User: The target is bacterial 3-deoxy-D-manno-octulosonate 8-phosphate phosphatase KdsC: MAKHSTDLPSNSGLSNASKVQLLLLDCDGVLTDGGVTWTENGIEQKTFHIRDGLGIKLWQRAGFQVGIVTGRSSQVVKWRATELSIDFVKQGIGDKVAAVSELITSCNLDWESVAYIGDDLPDLPVIRRVGFGVAVADACLEVQEASDFTTQLPGGKGAVRETVEVLLRSRGWWKNLIEQYQGNGIA

The starting nanobody, numbered sequentially, is: EVQLVESGGGLVQPGRSLTLSCAASGFTVDDYRMGWYRQAPGKQRELVAAIRNIRIDYADSVKGRFTISRDNAKNSIYLQMNSLRPEDTALYYCAASDNVFSDSMDYWGQGTQVTVSS

Predicted complex (target, then binder):
């Protein structure tokens, strides 16, 4: 079964995915491949995937919001978030459930309206709480088992974009998006 | 089949408030990009406010004074207009697109006149 290509998630996953209004992202291992790169001068580098950038913008064009929730603090993340107009950036977070709970309360959203993409054990408590938990392809087994959907693409290699495609397809909106790129109704 | 019916326009004094309503039929307002546009005499039609899912956009000239809202149970959208000014005088249209990614609107109501005058 081609679950991770053009097919939608299972019926229960499809129902959960279609209710999502806020997409929350871990950074390391989700937006990136999980590599920690240091220069000789002690400067940390991160590599983001161009297709994830478009995926995020497409989600925002659909009228929804994106946030980053990460345990580390990085100026590189701030620059990427500014470039993509990310709606919420929470860095230096030790308790991700508390941070997400505070965020969704401030947005008048509930946990059912949230998707979270994670890769490792610190993401597990949030993935168990959200309406649509997502594991990247190279996530640890425990995160994959707790998630409603596991991407075919790994972190830093398009997993965020793949998730956005699933979310839009679950609402039947992917065809409308493709129509814009085919020259019908582009503004 | 798709229909948008505006109501609530009228003559009001500067500084007063008015609420416009748009009842939709033939589709679900939650699935569509919806908005209010206005056209003053001799001017081009301009966006006033738009809603798509949980995002709301306002024209700079109305920010802080106008509020768009959606009521899925009544399949309607509203425009609450506070602190009205003479320059808000226009024919106000409800509009919709079945494609949330499009910047253009496919369906338009007949319009409701708002006149702000002493």
């Amino acid at each position: 079964m081609a679950k991770h290509s053009t097919d939608l998630p299972s019926n229960s996953g499809l129902s959960n995915a279609s209710k999502v209004q806020l997409l929350l992202l871990d950074c390391d291992g989700v937006l990136t491949d999980g590599g920690v790169t240091w220069t000789e001068n002690g400067i940390e580098q991160k590599t983001f995937h161009i297709r994830d950038g478009l995926g995020i913008k497409l989600w925002q064009r659909a009228g929804f919001q994106v946030g980053i929730v990460t345990g580390r603090s990085s100026q590189v993340v701030k620059w990427r978030a500014t470039e993509l107009s990310i709606d919420f950036v929470k860095q230096g977070i030790g308790d991700k459930v508390a941070a997400v709970s505070e965020l969704i309360t401030s947005c008048n959203l509930d946990w059912e309206s949230v998707a979270y993409i994670g890769d490792d054990l610190p993401d597990l408590p949030v993935i168990r709480r959200v309406g649509f938990g997502v594991a990247v392809a190279d996530a640890c087994l425990e995160v994959q088992e707790a998630s409603d959907f596991t991407t075919q693409l790994p972190g830093g290699k398009g997993a965020v974009r793949e998730t956005v495609e699933v979310l839009l397809r679950s609402r039947g909106w992917w065809k409308n998006l493709i129509e814009q790129y085919q020259g019908n109704g582009i503004a | 089949e798709v229909q948008l019916v505006e109501s609530g326009g009228g003559l009001v004094q500067p500084g007063r408030s008015l609420t416009l309503s748009c009842a939709a039929s033939g589709f679900t307002v939650d699935d569509y990009r919806m908005g209010w546009y206005r056209q003053a005499p001799g001017k081009q039609r301009e966006l006033v406010a738009a809603i798509r899912n949980i995002r709301i956009d306002y024209a700079d000239s109305v920010k802080g004074r106008f509020t768009i809202s959606r009521d899925n149970a009544k399949n309607s959208i509203y425009l609450q207009m506070n602190s009205l000014r003479p320059e808000d005088t226009a024919l106000y249209y409800c509009a919709a697109s079945d494609n949330v990614f499009s910047d253009s609107m496919d369906y338009w109501g007949q319009g409701t006149q708002v006149t702000v005058s002493s």

Reply: All structures and binding effects discussed here are computed predictions, not measurements.

User: Judge the candidate with binder mutations D57N and S97T: does binding drop?

Reply: No, predicted binding holds steady. Neither position 57 in CDR2 nor 97 in CDR3 makes a lasting target contact before or after, which probably explains the tolerance. The starting design remains the parent sequence.

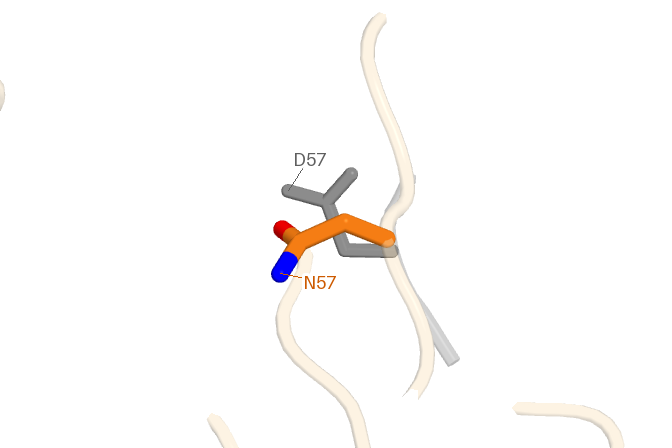
D57N has no target residue near enough to draw; close-ups show old side chains in gray, new ones in orange and target residues in blue. The close-ups each come from a single predicted structure, whose polar contacts are dashed; the discussion ignores those that don't recur across predictions.

User: Would ordering I54L give me a better binder?

Reply: Yes, a better one by prediction. This CDR2 residue keeps its backbone hydrogen bond with target G63 and its contacts with Q21 and Q65, while trading F64 for L109. Leucine branches farther from the backbone than isoleucine, which may help it reach that hydrophobic neighbor. I54L joins the parent sequence.

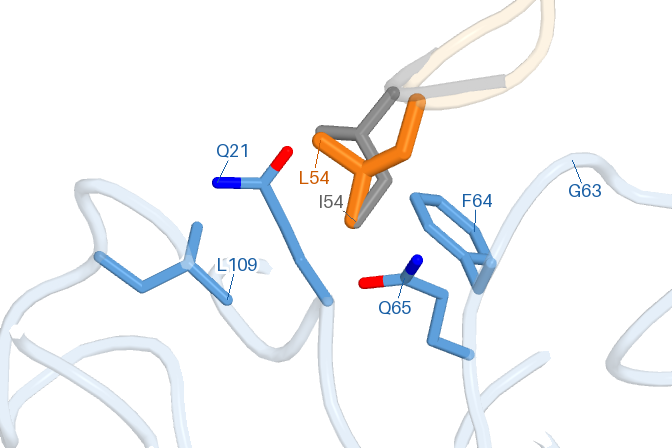
I54L beside target Q21, G63, F64, Q65 and L109.

User: Good or bad for binding: N99G with S102G?

Reply: Very bad, the predictions say. In the parent's CDR3, N99 rests against target N176 and S102 grazes Q180. This candidate cannot be placed reliably, so its contacts are unknown, but two glycines could make the loop too flexible.

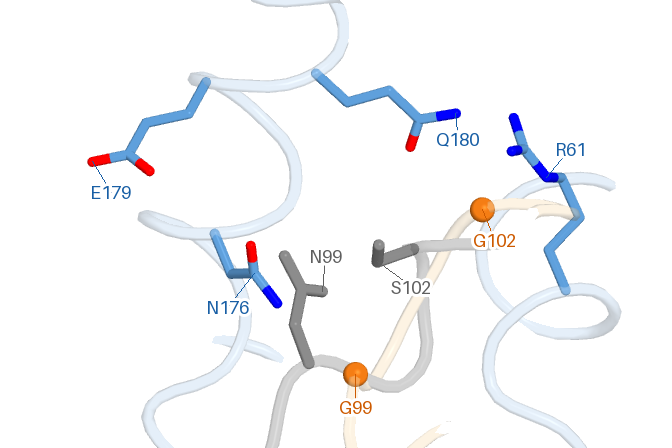
N99G and S102G near target R61, N176, E179 and Q180.

User: Does S102T weaken or strengthen binding?

Reply: Neither; modelled binding is steady. Serine and threonine both just brush target Q180, so the extra methyl seems to add little. The parent sequence keeps S102.

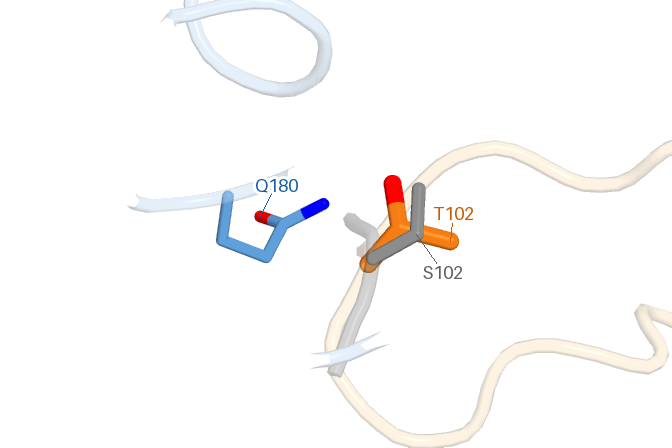
S102T next to target Q180.

User: We are deciding what to keep: should L54T with V100I bind worse than the parent sequence?

Reply: Yes, it is expected to bind worse. T54 adds a hydrogen bond to the target's G63 backbone but loses leucine's contacts with Q21, Q65 and L109. In CDR3, I100 retains valine's contact with target W173 but loses A62. Either loss of packing could be responsible.

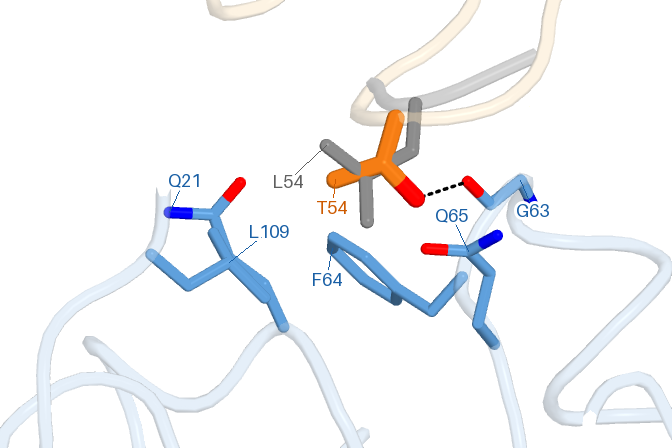
L54T among target Q21, G63, F64, Q65 and L109.

User: Judge N53P with L54T: does binding fall?

Reply: Yes, computed binding falls steeply. The parent's N53, in CDR2, hydrogen-bonds to the target's A62 backbone and touches G63, F64 and W173. No dependable arrangement emerges for the candidate. Proline may distort the loop, while threonine offers less hydrophobic surface than leucine.

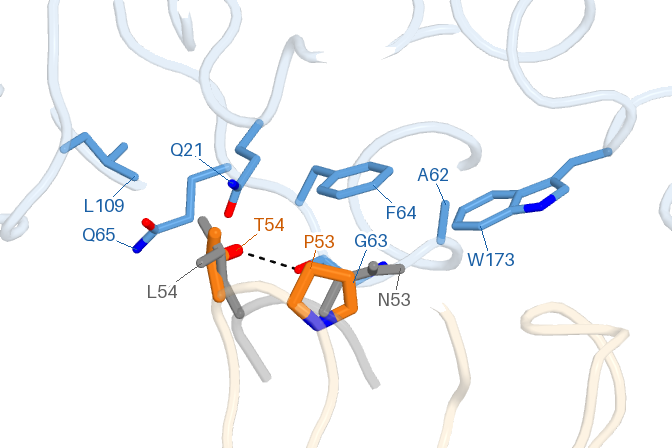
N53P and L54T with target Q21, A62, G63, F64, Q65, L109 and W173.

User: Would N99K with S102Q get me a better binder than I have now?

Reply: No, a far worse one is predicted. K99 still lies against target N176, and Q102 still skims Q180. Binder N53 loses target W173, yet binder V100 and F101 gain backbone hydrogen bonds to N176. These contacts don't explain so large a decline.

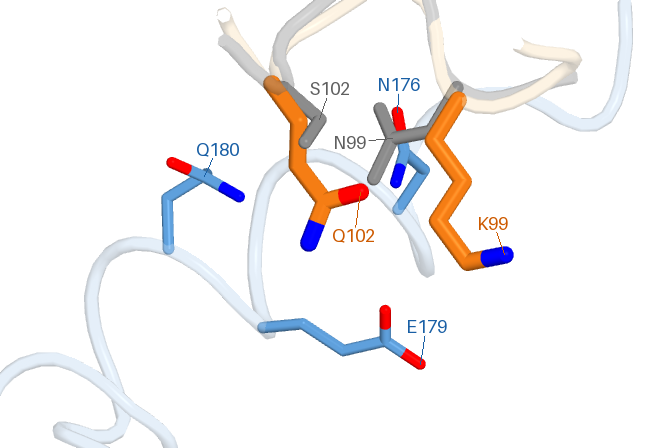
N99K and S102Q beside target N176, E179 and Q180.

User: Is N53H with N99I good or bad for binding?

Reply: Bad, by a wide predicted margin, and with no trustworthy placement. A bulkier histidine might not fit where N53 bonds to the target's A62 backbone, and isoleucine removes a polar amide beside target N176. Their effects can't be separated.

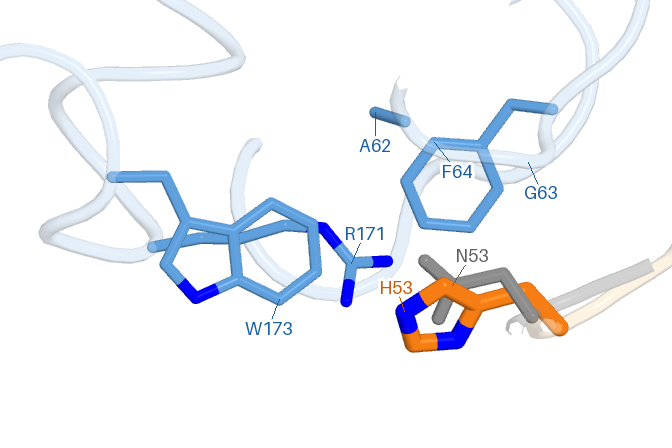
N53H near target A62, G63, F64, R171 and W173.

User: Do R52H and N99H together weaken or strengthen binding?

Reply: They greatly weaken predicted binding. The parent's R52, in CDR2, hydrogen-bonds to the target's R61 backbone and leans on G63. Histidine may lack that reach, or sit poorly at 99 beside target N176, but the candidate's position is too uncertain to tell.

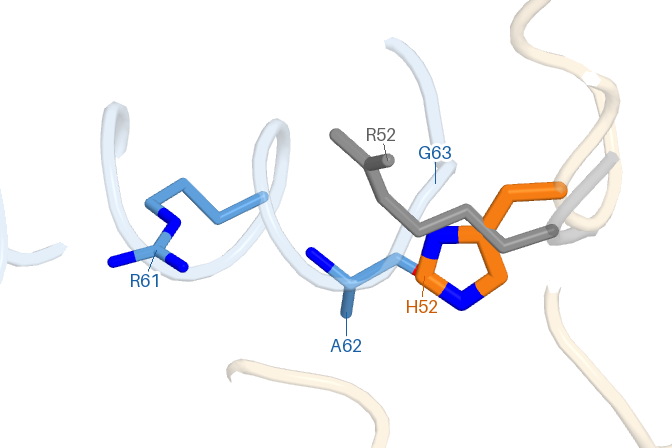
R52H alongside target R61, A62 and G63.

User: Should I expect R55D with S102Y to bind worse than the parent sequence?

Reply: Yes, much worse in the model, which finds no convincing fit. The parent's R55, in CDR2, touches target G63, and in the starting design it forms a salt bridge with target D87. Aspartate could be repelled there, while tyrosine might crowd target Q180.

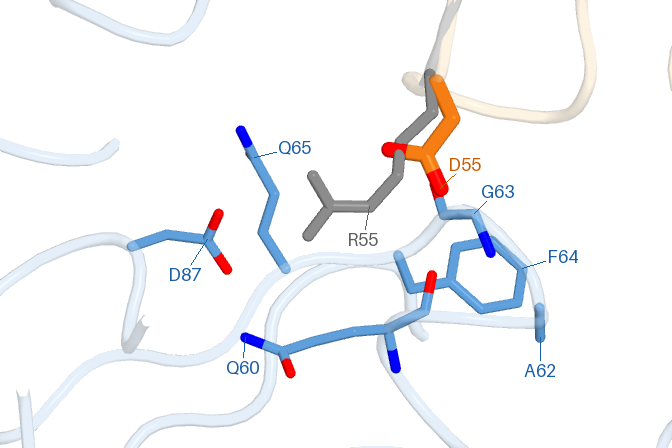
R55D, overlaid on the parent's pose, with target Q60, A62, G63, F64, Q65 and D87.

User: Judge D31N with V100M: does binding drop?

Reply: No, predicted binding climbs. Position 31, in CDR1, only grazes target W173 before and after. M100 keeps target W173 but loses A62, which binder R52 picks up, and binder F101 exchanges contact with target N176 for a backbone hydrogen bond to Q180. Flexible methionine may let CDR3 settle better, or removing a charge may help. Both mutations enter the parent sequence.

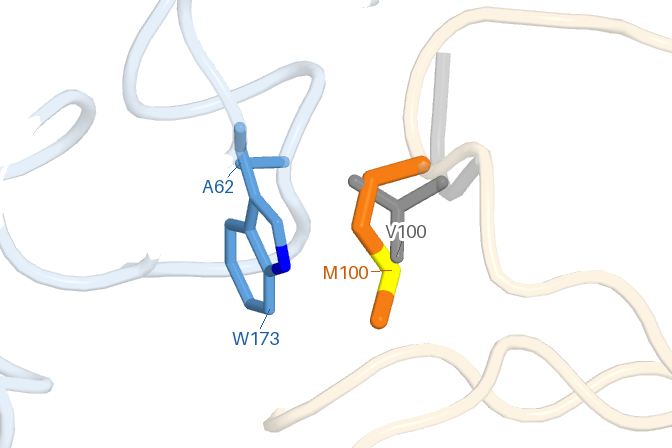
V100M beside target A62 and W173.

User: Would ordering L54H with S102T give me a better binder?

Reply: No, a worse one, as computed. H54 retains target Q65 and L109 and hydrogen-bonds to Q21. However, binder R52 and R55 lose hydrogen bonds to the target backbone, and binder N53 loses W173. Since S102T alone is neutral in an earlier parent, histidine unsettling CDR2 is the likelier cause.

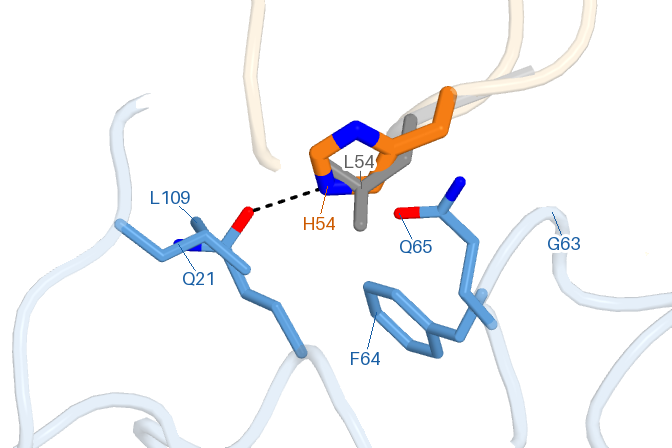
L54H among target Q21, G63, F64, Q65 and L109.

User: Good or bad for binding: R55K?

Reply: Neither, according to the predictions. Lysine preserves arginine's positive charge, along with its packing and backbone hydrogen bond at target G63. Binder D98 gains a backbone hydrogen bond to target N176 without evident benefit. The parent sequence stays as it is.

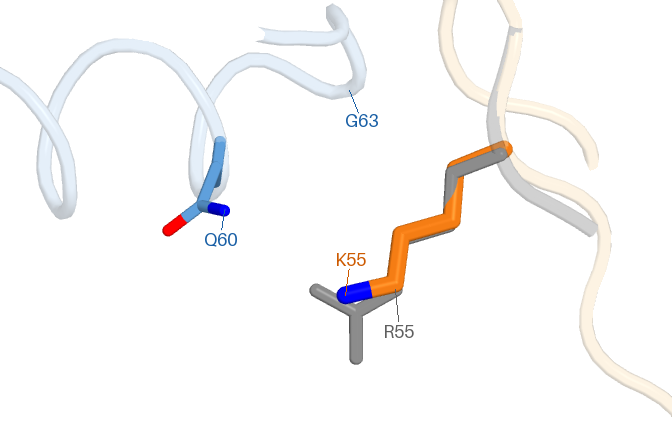
R55K near target Q60 and G63.

User: Does N53G with R55K weaken or strengthen binding?

Reply: It strengthens modelled binding. G53 gives up asparagine's hydrogen bond and only brushes target A62, G63 and F64, while K55 touches G63 without the backbone bond. Meanwhile, binder N31 gains hydrogen bonds to target R171 and W173. As R55K alone is neutral, N53G probably drives the gain, perhaps by making room for CDR1. The parent sequence takes both mutations.

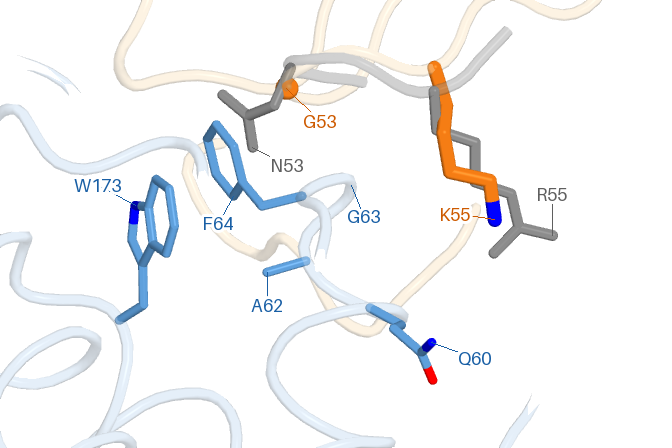
N53G and R55K with target Q60, A62, G63, F64 and W173.

User: Should the candidate with N31D and R52Q bind worse than the parent sequence?

Reply: Yes, it is predicted to bind far worse. D31 forms a salt bridge with target R171 but loses asparagine's hydrogen bonds and its contact with W173. Q52 bonds to the target backbone at R61 and A62 but leaves G63. Binder L54 and M100 also lose target F64 and A62, respectively. The new bonds apparently can't offset these losses, and either mutation could be to blame.

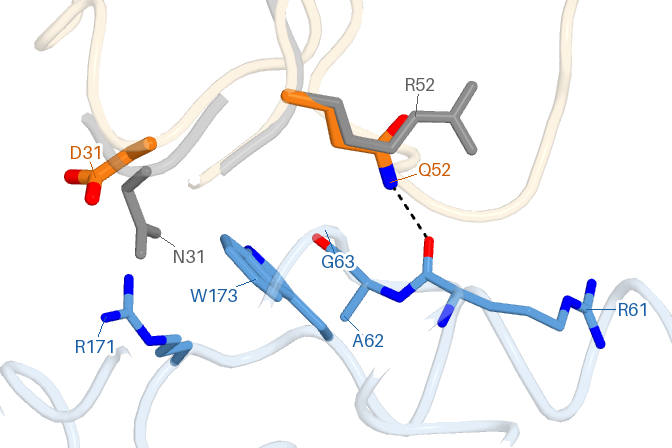
N31D and R52Q near target R61, A62, G63, R171 and W173.

User: Judge L54T on its own: does binding decline?

Reply: Yes, computed binding declines. Threonine keeps target Q21 and F64 and adds a hydrogen bond to the G63 backbone, but no longer reaches Q65 or L109. Leucine's nonpolar reach seems worth more than the extra bond.

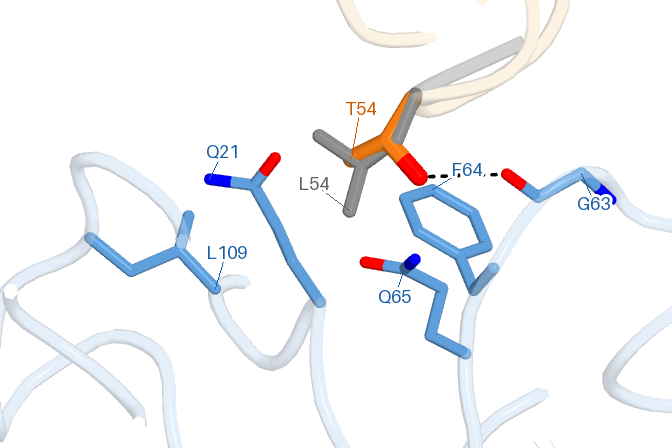
L54T beside target Q21, G63, F64, Q65 and L109.

User: Which design comes out best overall?

Reply: The one carrying D31N, N53G, I54L, R55K and V100M. It is predicted to bind far better than the start, with a confidently modelled interface: EVQLVESGGGLVQPGRSLTLSCAASGFTVDNYRMGWYRQAPGKQRELVAAIRGLKIDYADSVKGRFTISRDNAKNSIYLQMNSLRPEDTALYYCAASDNMFSDSMDYWGQGTQVTVSS

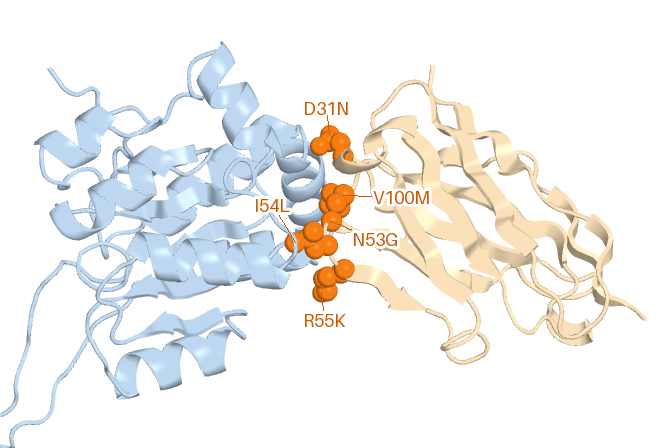
The final complex, with the target in pale blue, the binder in pale orange and side chains that differ from the start as orange spheres.

User: What does this target want from a binder?

Reply: The predictions favor hydrogen bonds to the target backbone around R61 to G63, flanked by hydrophobic packing. In CDR2, R52 bonds to target R61, while L54 bonds to G63 and reaches Q21, F64, Q65 and L109. Either arginine or lysine serves at binder position 55. Glycine at 53 pairs well with a neutral amide at 31, which engages target R171 and W173.

In CDR3, hydrophobic M100 covers target A62 and W173. Aromatic F101 spans target R61, A62, L168, W173 and L177, though no mutation tests it. Binder N99 is best retained, since every candidate replacing it fares far worse, albeit always with a second mutation.

The predictions argue against threonine, and probably histidine, at binder position 54. On the weaker evidence of paired mutations, they also discourage replacing R52, putting proline or histidine at 53, and placing aspartate at 31 or 55.